Substitutions in a nanobody designed against an archease domain-containing protein

The target is an archease domain-containing protein from Methanomicrobiales.

Target sequence: MSIEELPHTADVRRRIRAESREELFSLAAKAMFAVLYPGKCDVWSEKTMTIDADDPEDLLWEFLSDLLYISEVESFVVCETVIRFTGSGLIATLRGEPFQREKHEGGREIKGVSLSGLSIQTTGDMMSCDIIFDI

Starting nanobody, numbered sequentially along the chain: EVQLVESGGGLVQAGGSLRLFCAASGFTFDKYDNAWLRQAPGKRREWVALIRRRGRIRYADSVKDRFTISRDNAKNTVSLQMNSLKPEDTAIYFCARFDKYEGQLWGQGTQVTVSS

Here is the predicted structure of the unmutated complex.
Amino acid sequence: MSIEELPHTADVRRRIRAESREELFSLAAKAMFAVLYPGKCDVWSEKTMTIDADDPEDLLWEFLSDLLYISEVESFVVCETVIRFTGSGLIATLRGEPFQREKHEGGREIKGVSLSGLSIQTTGDMMSCDIIFDI
Amino acid sequence: EVQLVESGGGLVQAGGSLRLFCAASGFTFDKYDNAWLRQAPGKRREWVALIRRRGRIRYADSVKDRFTISRDNAKNTVSLQMNSLKPEDTAIYFCARFDKYEGQLWGQGTQVTVSS
């Protein structure tokens, strides 16, 4: 038996509650971008992404991970997402703007995205999921 | 034990090339998203290239057309071919993998230094 001190960097955990699957995914994306870019966001342009996955939790993770990758790799700040589900996947319109240092800096670096426990739950008319942003 | 080990870093003149390798033990790369990131002294870590478990590849604009990420499932390695290197490419390069439930795993990094 041992006790090991973990790094002081804390992960960010968010619980998303929504009335639809589209809203759940959109709010999850918004939660991530609020961590990355806490300041003002104005829509100047759009990007489209397409995701295919094997199951709903996989689809959510693929979606959020690709959003992180686009944000970091293409220096694009997403203000909002519009999601259309397809058979086993989705098409998302990402509405936002190119990264601008003086406008968008001050957020936290996200190293990766993961899901906690039972990732997507439905109770009555509400859906929820717990998302971990690794800082 | 699950781990990633980078290799192939070193000192190179501007305009030169290097190839980085990332070896995995305890898991197979083809079930994960894989990425190369880098961090220069005093700067934030930045994403360089990634390959999704389903094969889609993305590159940072600063390295596009100069760097190539590849995954060799038979050797269980991910590599980064870096051509036309510039002094601003000087950094510690990390390989990483990402999973829906297992989260992230990072290597220790390998130093790349590009002299002018």
């Amino acid at each position: 038996m041992s006790i090991e001190e973990l790094p002081h960097t804390a992960d960010v955990r968010r619980r998303i509650r929504a009335e639809s699957r589209e809203e759940l995914f959109s709010l999850a994306a918004k939660a991530m971008f609020a961590v990355l870019y806490p300041g003002k966001c104005d829509v100047w342009s759009e990007k489209t992404m397409t995701i295919d996955a094997d199951d709903p939790e996989d689809l959510l993770w693929e979606f959020l991970s690709d959003l992180l990758y686009i944000s970091e790799v293409e220096s694009f700040v997403v203000c909002e997402t519009v999601i259309r589900f397809t058979g086993s996947g989705l098409i998302a319109t990402l509405r936002g703007e190119p990264f601008q240092r003086e406008k968008h800096e001050g957020g936290r670096e996200i190293k990766g995205v993961s899901l906690s426990g039972l990732s997507i739950q439905t109770t009555g008319d509400m859906m929820s999921c717990d998302i971990i942003f690794d800082i | 034990e699950v781990q990633l080990v980078e290799s192939g870093g070193g000192l190179v003149q501007a305009g030169g090339s290097l190839r980085l390798f990332c070896a995995a033990s305890g898991f197979t790369f083809d079930k994960y998203d894989n990425a190369w990131l880098r961090q220069a002294p005093g700067k934030r870590r930045e994403w360089v290239a990634l390959i999704r478990r389903r094969g889609r590849i993305r590159y940072a604009d600063s390295v596009k057309d100069r760097f190539t990420i590849s995954r060799d499932n038979a050797k269980n390695t991910v590599s980064l071919q870096m051509n036309s290197l510039k002094p601003e490419d000087t950094a510690i390069y990390f390989c990483a993998r990402f999973d829906k439930y297992e989260g992230q795993l990072w290597g220790q990094g390998t130093q790349v230094t590009v002299s002018s």

All structures and outcomes described here are computational predictions for the binding interface, not measurements.

The first step makes the substitution Q104S in CDR3, where the binder's Gln104 rests against target Lys111 and Asp134. The variant is predicted to bind more tightly than the starting design and becomes the parent, the design on which further substitutions are made. Ser104 forms a hydrogen bond to Asp134, suggesting that a short hydroxyl side chain suits this carboxylate better than a longer amide.

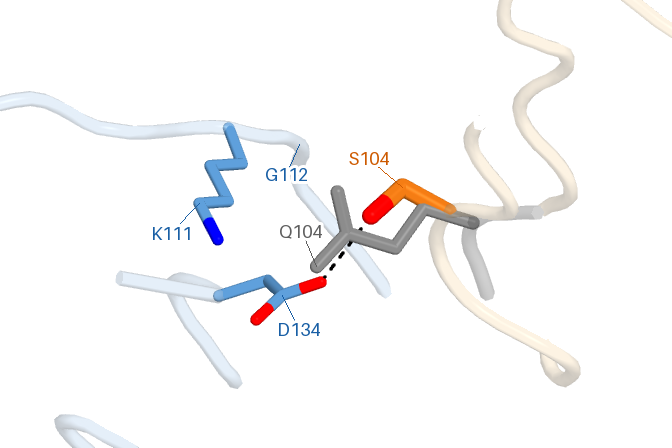
Q104S is shown with the old side chain in gray, the new one in orange, and target Lys111, Gly112 and Asp134 in blue. Throughout, dashed lines are the polar contacts of just the one model drawn; the text follows the consensus of the predictions, so the two can differ.

The next step is R58K in CDR2. Arg58 forms salt bridges with target Asp66 and Glu74 and lies against Ile70. Predicted binding is much weaker, and the parent is retained. Lys58 keeps the bridge to Asp66 and meets target Tyr69, but loses Glu74 and Ile70. Despite some gains elsewhere, binder Asp33 and Leu50 lose their hold on Tyr69, so the cost may partly reflect a disturbance around that ring.

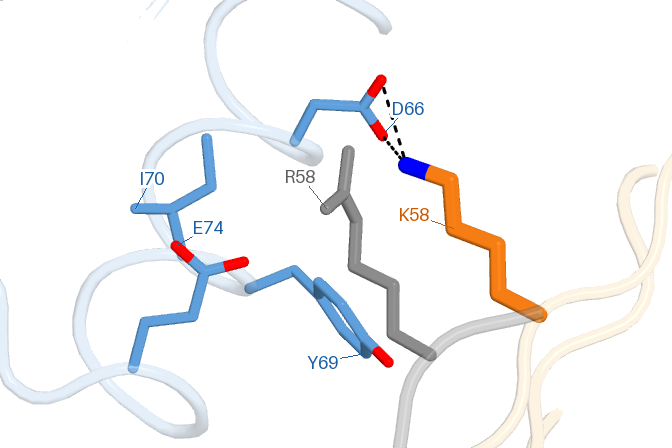
R58K is shown with target Asp66, Tyr69, Ile70 and Glu74.

R58Y replaces the same arginine, with its contacts to Asp66, Ile70 and Glu74, by an aromatic residue. Predicted binding is essentially unchanged, and Arg58 stays. Tyr58 hydrogen bonds to target Asp66 and lies along Asp66, Ile70 and Val73. Since tyrosine is tolerated and lysine is not, reaching both Asp66 and the nonpolar surface around Ile70 appears to matter more than charge.

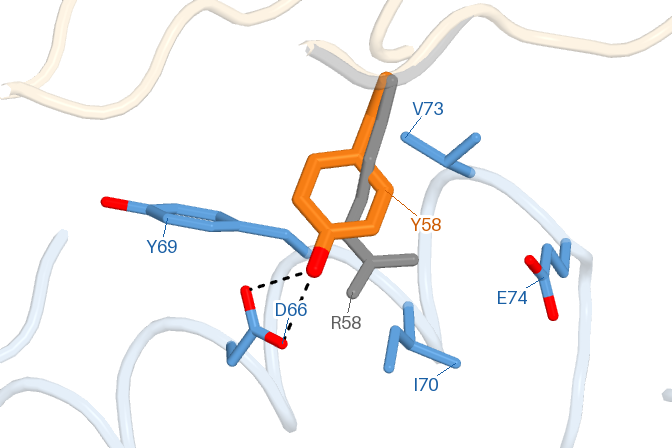
R58Y is shown with target Asp66, Tyr69, Ile70, Val73 and Glu74.

In CDR3, K100L replaces a lysine that pairs with target Asp58, contacts Trp61 and Leu115, and shares a main-chain hydrogen bond with Leu115. The variant is predicted to bind far more weakly and is dropped. It cannot be placed reliably on the target, so its contacts are unknown. Leucine offers nonpolar surface but cannot form the salt bridge, which may explain the loss.

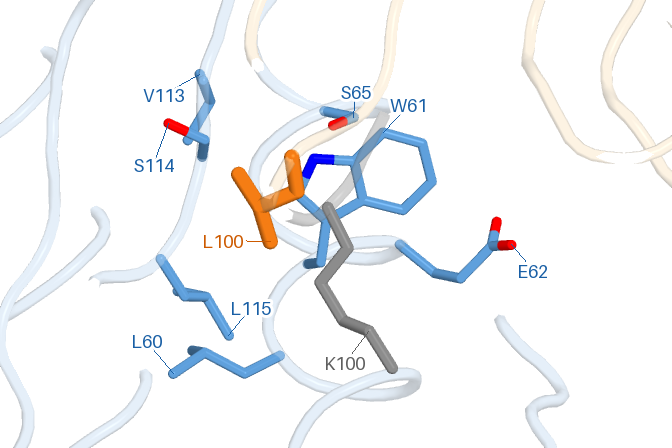
K100L is overlaid on the parent's pose, near target Trp61, Glu62, Ser114 and Leu115.

K100I puts a β-branched side chain in place of that lysine, beside target Asp58, Trp61 and Leu115. Binding is again expected to be much weaker, and Lys100 remains. This complex is also too uncertain to interpret. Together, the two results suggest that hydrophobic bulk cannot replace a long, flexible chain ending in a positive charge.

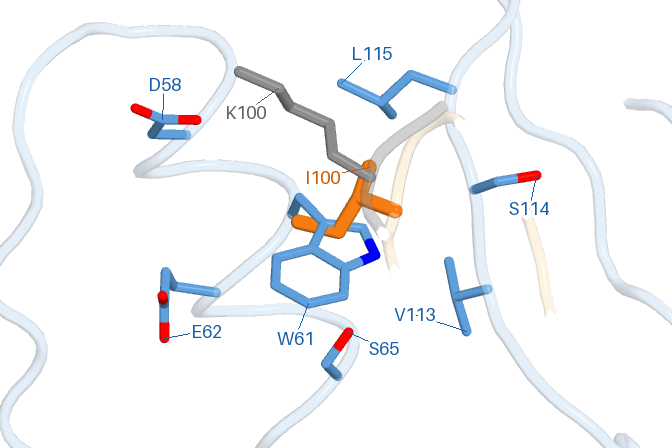
K100I is overlaid on the parent's pose, near target Asp58, Trp61, Val113 and Leu115.

The following step, F98N, changes a CDR3 phenylalanine that sits against target Lys111 and Gly112. This design is predicted to bind more tightly and becomes the parent. Asn98 hydrogen bonds to target Tyr69 and to the backbone of Lys111. Binder Trp47 and Ser104 also gain contact with Lys111, and Ser104 adds a backbone hydrogen bond to Asp134. The small amide probably satisfies polar groups that a phenyl ring can only cover.

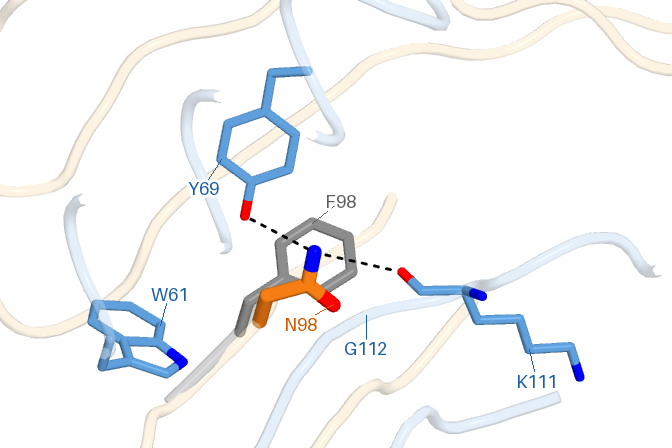
F98N is shown with target Trp61, Tyr69, Lys111 and Gly112.

R52N and Y59W are then made together in CDR2. Arg52 forms salt bridges with target Glu62 and Asp66, hydrogen bonds to the Glu62 backbone and leans on Tyr69, whereas Tyr59 only grazes target Val73. The variant is predicted to bind much more weakly, and neither substitution is kept. Asn52 makes no stable contact, Trp59 remains marginal, and binder Asn98 loses its hydrogen bonds to the target. Removal of the arginine is the likelier cause, although this step does not separate the two changes.

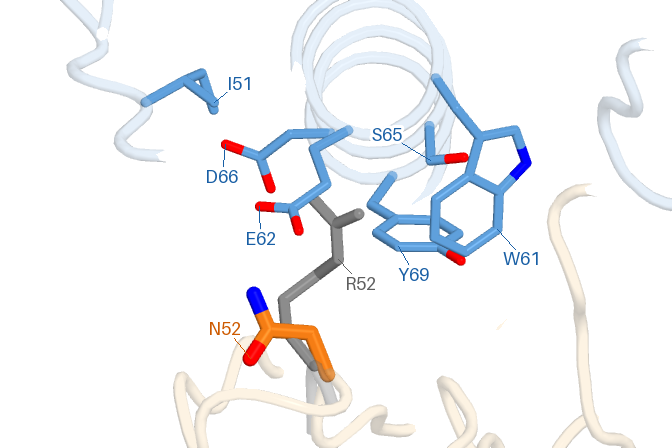
R52N is shown with target Trp61, Glu62, Asp66 and Tyr69.

R52W alone exchanges the arginine spanning target Glu62, Asp66 and Tyr69 for a large aromatic residue. Modelled binding is far weaker, so the parent stands. Trp52 touches only Asp66, while binder Asp33 parts from Tyr69 and binder Trp47 from Lys111. Size apparently does not compensate for the charge and hydrogen bonding of arginine on this acidic helix.

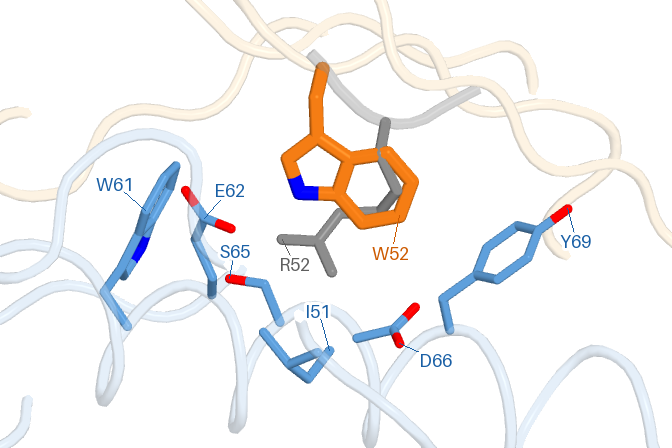
R52W is shown with target Trp61, Glu62, Asp66 and Tyr69.

Nearby in CDR2, R54K alters an arginine that contacts target Ala53 and pairs with Asp54 and Glu62. The variant is predicted to bind about as tightly as the parent and is not adopted. Lys54 instead hydrogen bonds to the backbone of target Asp52, which suggests that the salt bridges at this position contribute little net benefit.

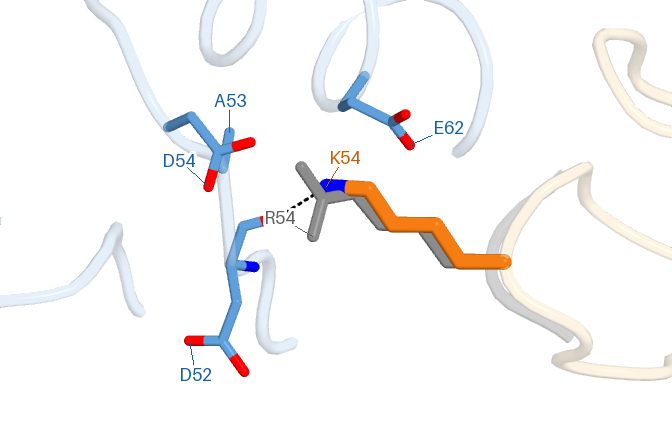
R54K is shown with target Asp52, Ala53, Asp54 and Glu62.

The next step combines F29L in CDR1 with Y101K in CDR3. Phe29 has no consistent contact with the target, and Tyr101 only brushes target Glu57, Leu115 and Gly117. Tighter binding is predicted, and both substitutions pass into the parent. Leu29 likewise has no lasting contact, and Lys101 just reaches target Ser114. Elsewhere, binder Arg54 gains a hydrogen bond to the Asp52 backbone, binder Ala60 meets Val73, and Arg58 loses its bridge to Glu74. These shifts do not clearly explain the gain, and neither substitution can be credited alone.

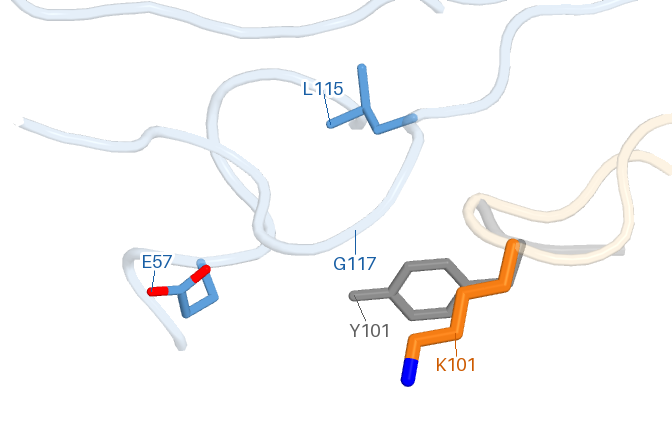
Y101K is shown with target Glu57, Leu115 and Gly117.

R53D reverses the charge of a CDR2 arginine that bridges to target Asp58 and Glu62 and rests on Trp61. The variant is predicted to bind more weakly and is set aside. Asp53 of the binder lacks those contacts and sits close to Glu62, and the contact between Ala60 and Val73 disappears. Lost attraction, perhaps with added repulsion, is the likely reason.

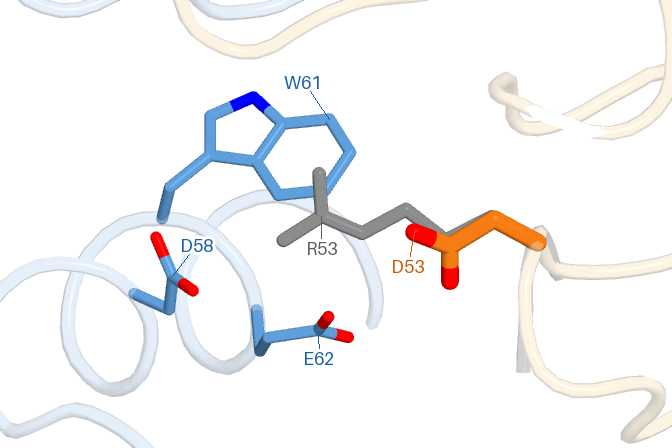
R53D is shown with target Asp58, Trp61 and Glu62.

R53N replaces the same arginine, facing Asp58, Trp61 and Glu62, with a neutral amide. Here too the prediction is weaker binding, and Arg53 is retained. Asn53 makes only glancing contact with Trp61 and Glu62, and binder Arg52 fits less closely against Glu62. Because a neutral residue also carries a cost, repulsion alone is unlikely to account for the previous result, and the arginine's own contacts seem to matter.

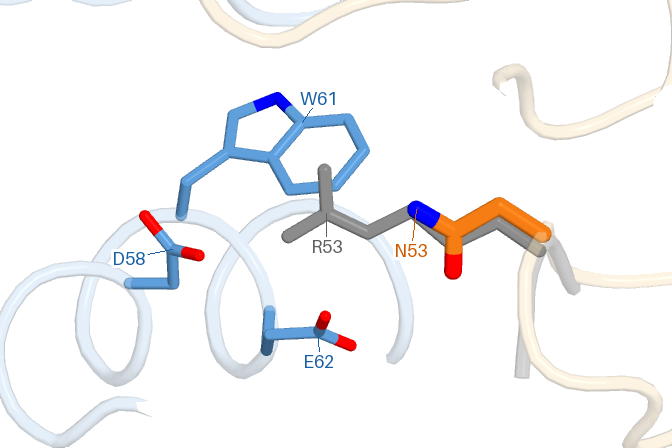
R53N is shown with target Asp58, Trp61 and Glu62.

N98F and S104Q together return two CDR3 positions to their starting residues. In the parent, Asn98 hydrogen bonds to target Tyr69 and the Lys111 backbone, while Ser104 touches Lys111 and hydrogen bonds to Asp134. The reversion is predicted to bind much more weakly and is discarded. Phe98 lies against Lys111 and Gly112, and Gln104 against Lys111, without those hydrogen bonds, and binder Lys100 loses its packing against Leu115. This agrees with the earlier single substitutions and supports a role for polar contacts here.

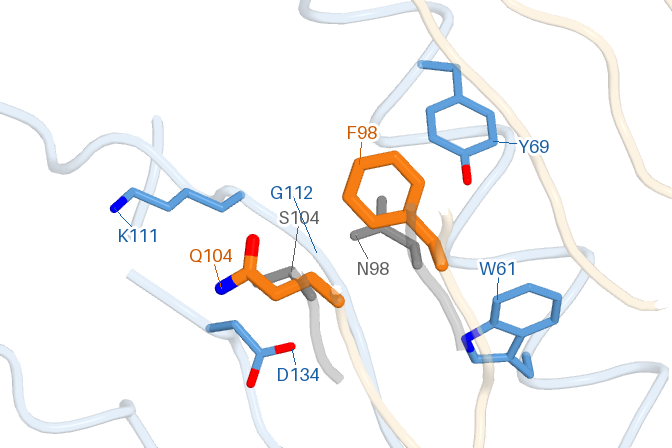
N98F and S104Q are shown with target Trp61, Tyr69, Lys111, Gly112 and Asp134.

R54L places a nonpolar residue where the binder's Arg54 now pairs with target Asp54 and hydrogen bonds to the Asp52 backbone. Computed binding is about the same, and the parent is kept. Leu54 rests against Asp54, while binder Arg53 picks up a salt bridge to that residue and leaves Trp61. Position 54 appears permissive, possibly helped in this case by its neighbour.

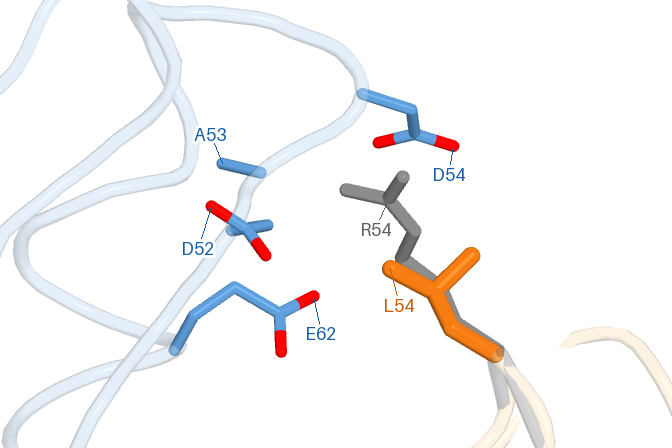
R54L is shown with target Asp52, Ala53, Asp54 and Glu62.

N98P replaces the CDR3 asparagine that hydrogen bonds to target Tyr69 and the Lys111 backbone. The variant is predicted to bind far more weakly, and Asn98 stays. No dependable arrangement of the complex emerges. Proline cannot make the amide's hydrogen bonds and also restricts the backbone, so it may distort the loop.

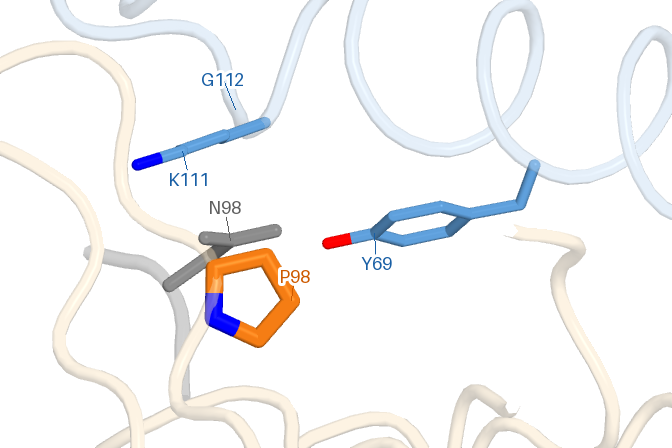
N98P is overlaid on the parent's pose, near target Tyr69, Lys111 and Gly112.

The best design overall carries F29L, F98N, Y101K and Q104S. Its complex is modelled with confidence, and it is predicted to bind much more tightly than the starting nanobody.

Final sequence: EVQLVESGGGLVQAGGSLRLFCAASGFTLDKYDNAWLRQAPGKRREWVALIRRRGRIRYADSVKDRFTISRDNAKNTVSLQMNSLKPEDTAIYFCARNDKKEGSLWGQGTQVTVSS

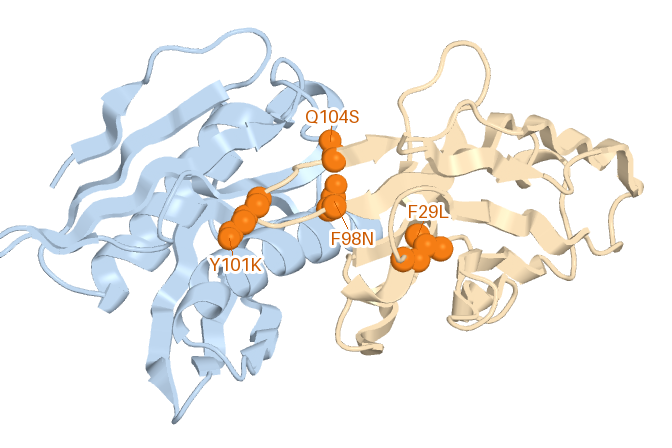
The final complex is shown with the target in pale blue, the binder in pale orange, and the side chains changed by F29L, F98N, Y101K and Q104S as orange spheres.

Against this target, the predictions favor long, positively charged side chains facing the acidic helix surface formed by Asp58, Glu62 and Asp66. The binder supplies these through Arg52, Lys100 and, with a smaller penalty for replacement, Arg53. Binder position 58 accepts arginine or tyrosine, each of which reaches target Asp66 and Ile70, while position 54 tolerates arginine, lysine or leucine. Near target Tyr69, Lys111 and Asp134, the preference is for small hydrogen-bonding residues, namely Asn98 and Ser104. Leu29 and Lys101 are supported only as a pair. Binder Asp33, Trp47 and Leu50 surround target Tyr69, and binder Arg45 and Arg56 pair with Glu109 and Asp66, respectively, although no step tests these positions.

The predictions disfavor neutral replacements for binder Arg52, neutral or acidic ones for Arg53, branched hydrophobic residues at position 100, proline at 98, and a return to the bulkier Phe98 and Gln104. They also disfavor lysine at 58, where preserving the charge is not enough to preserve the fit.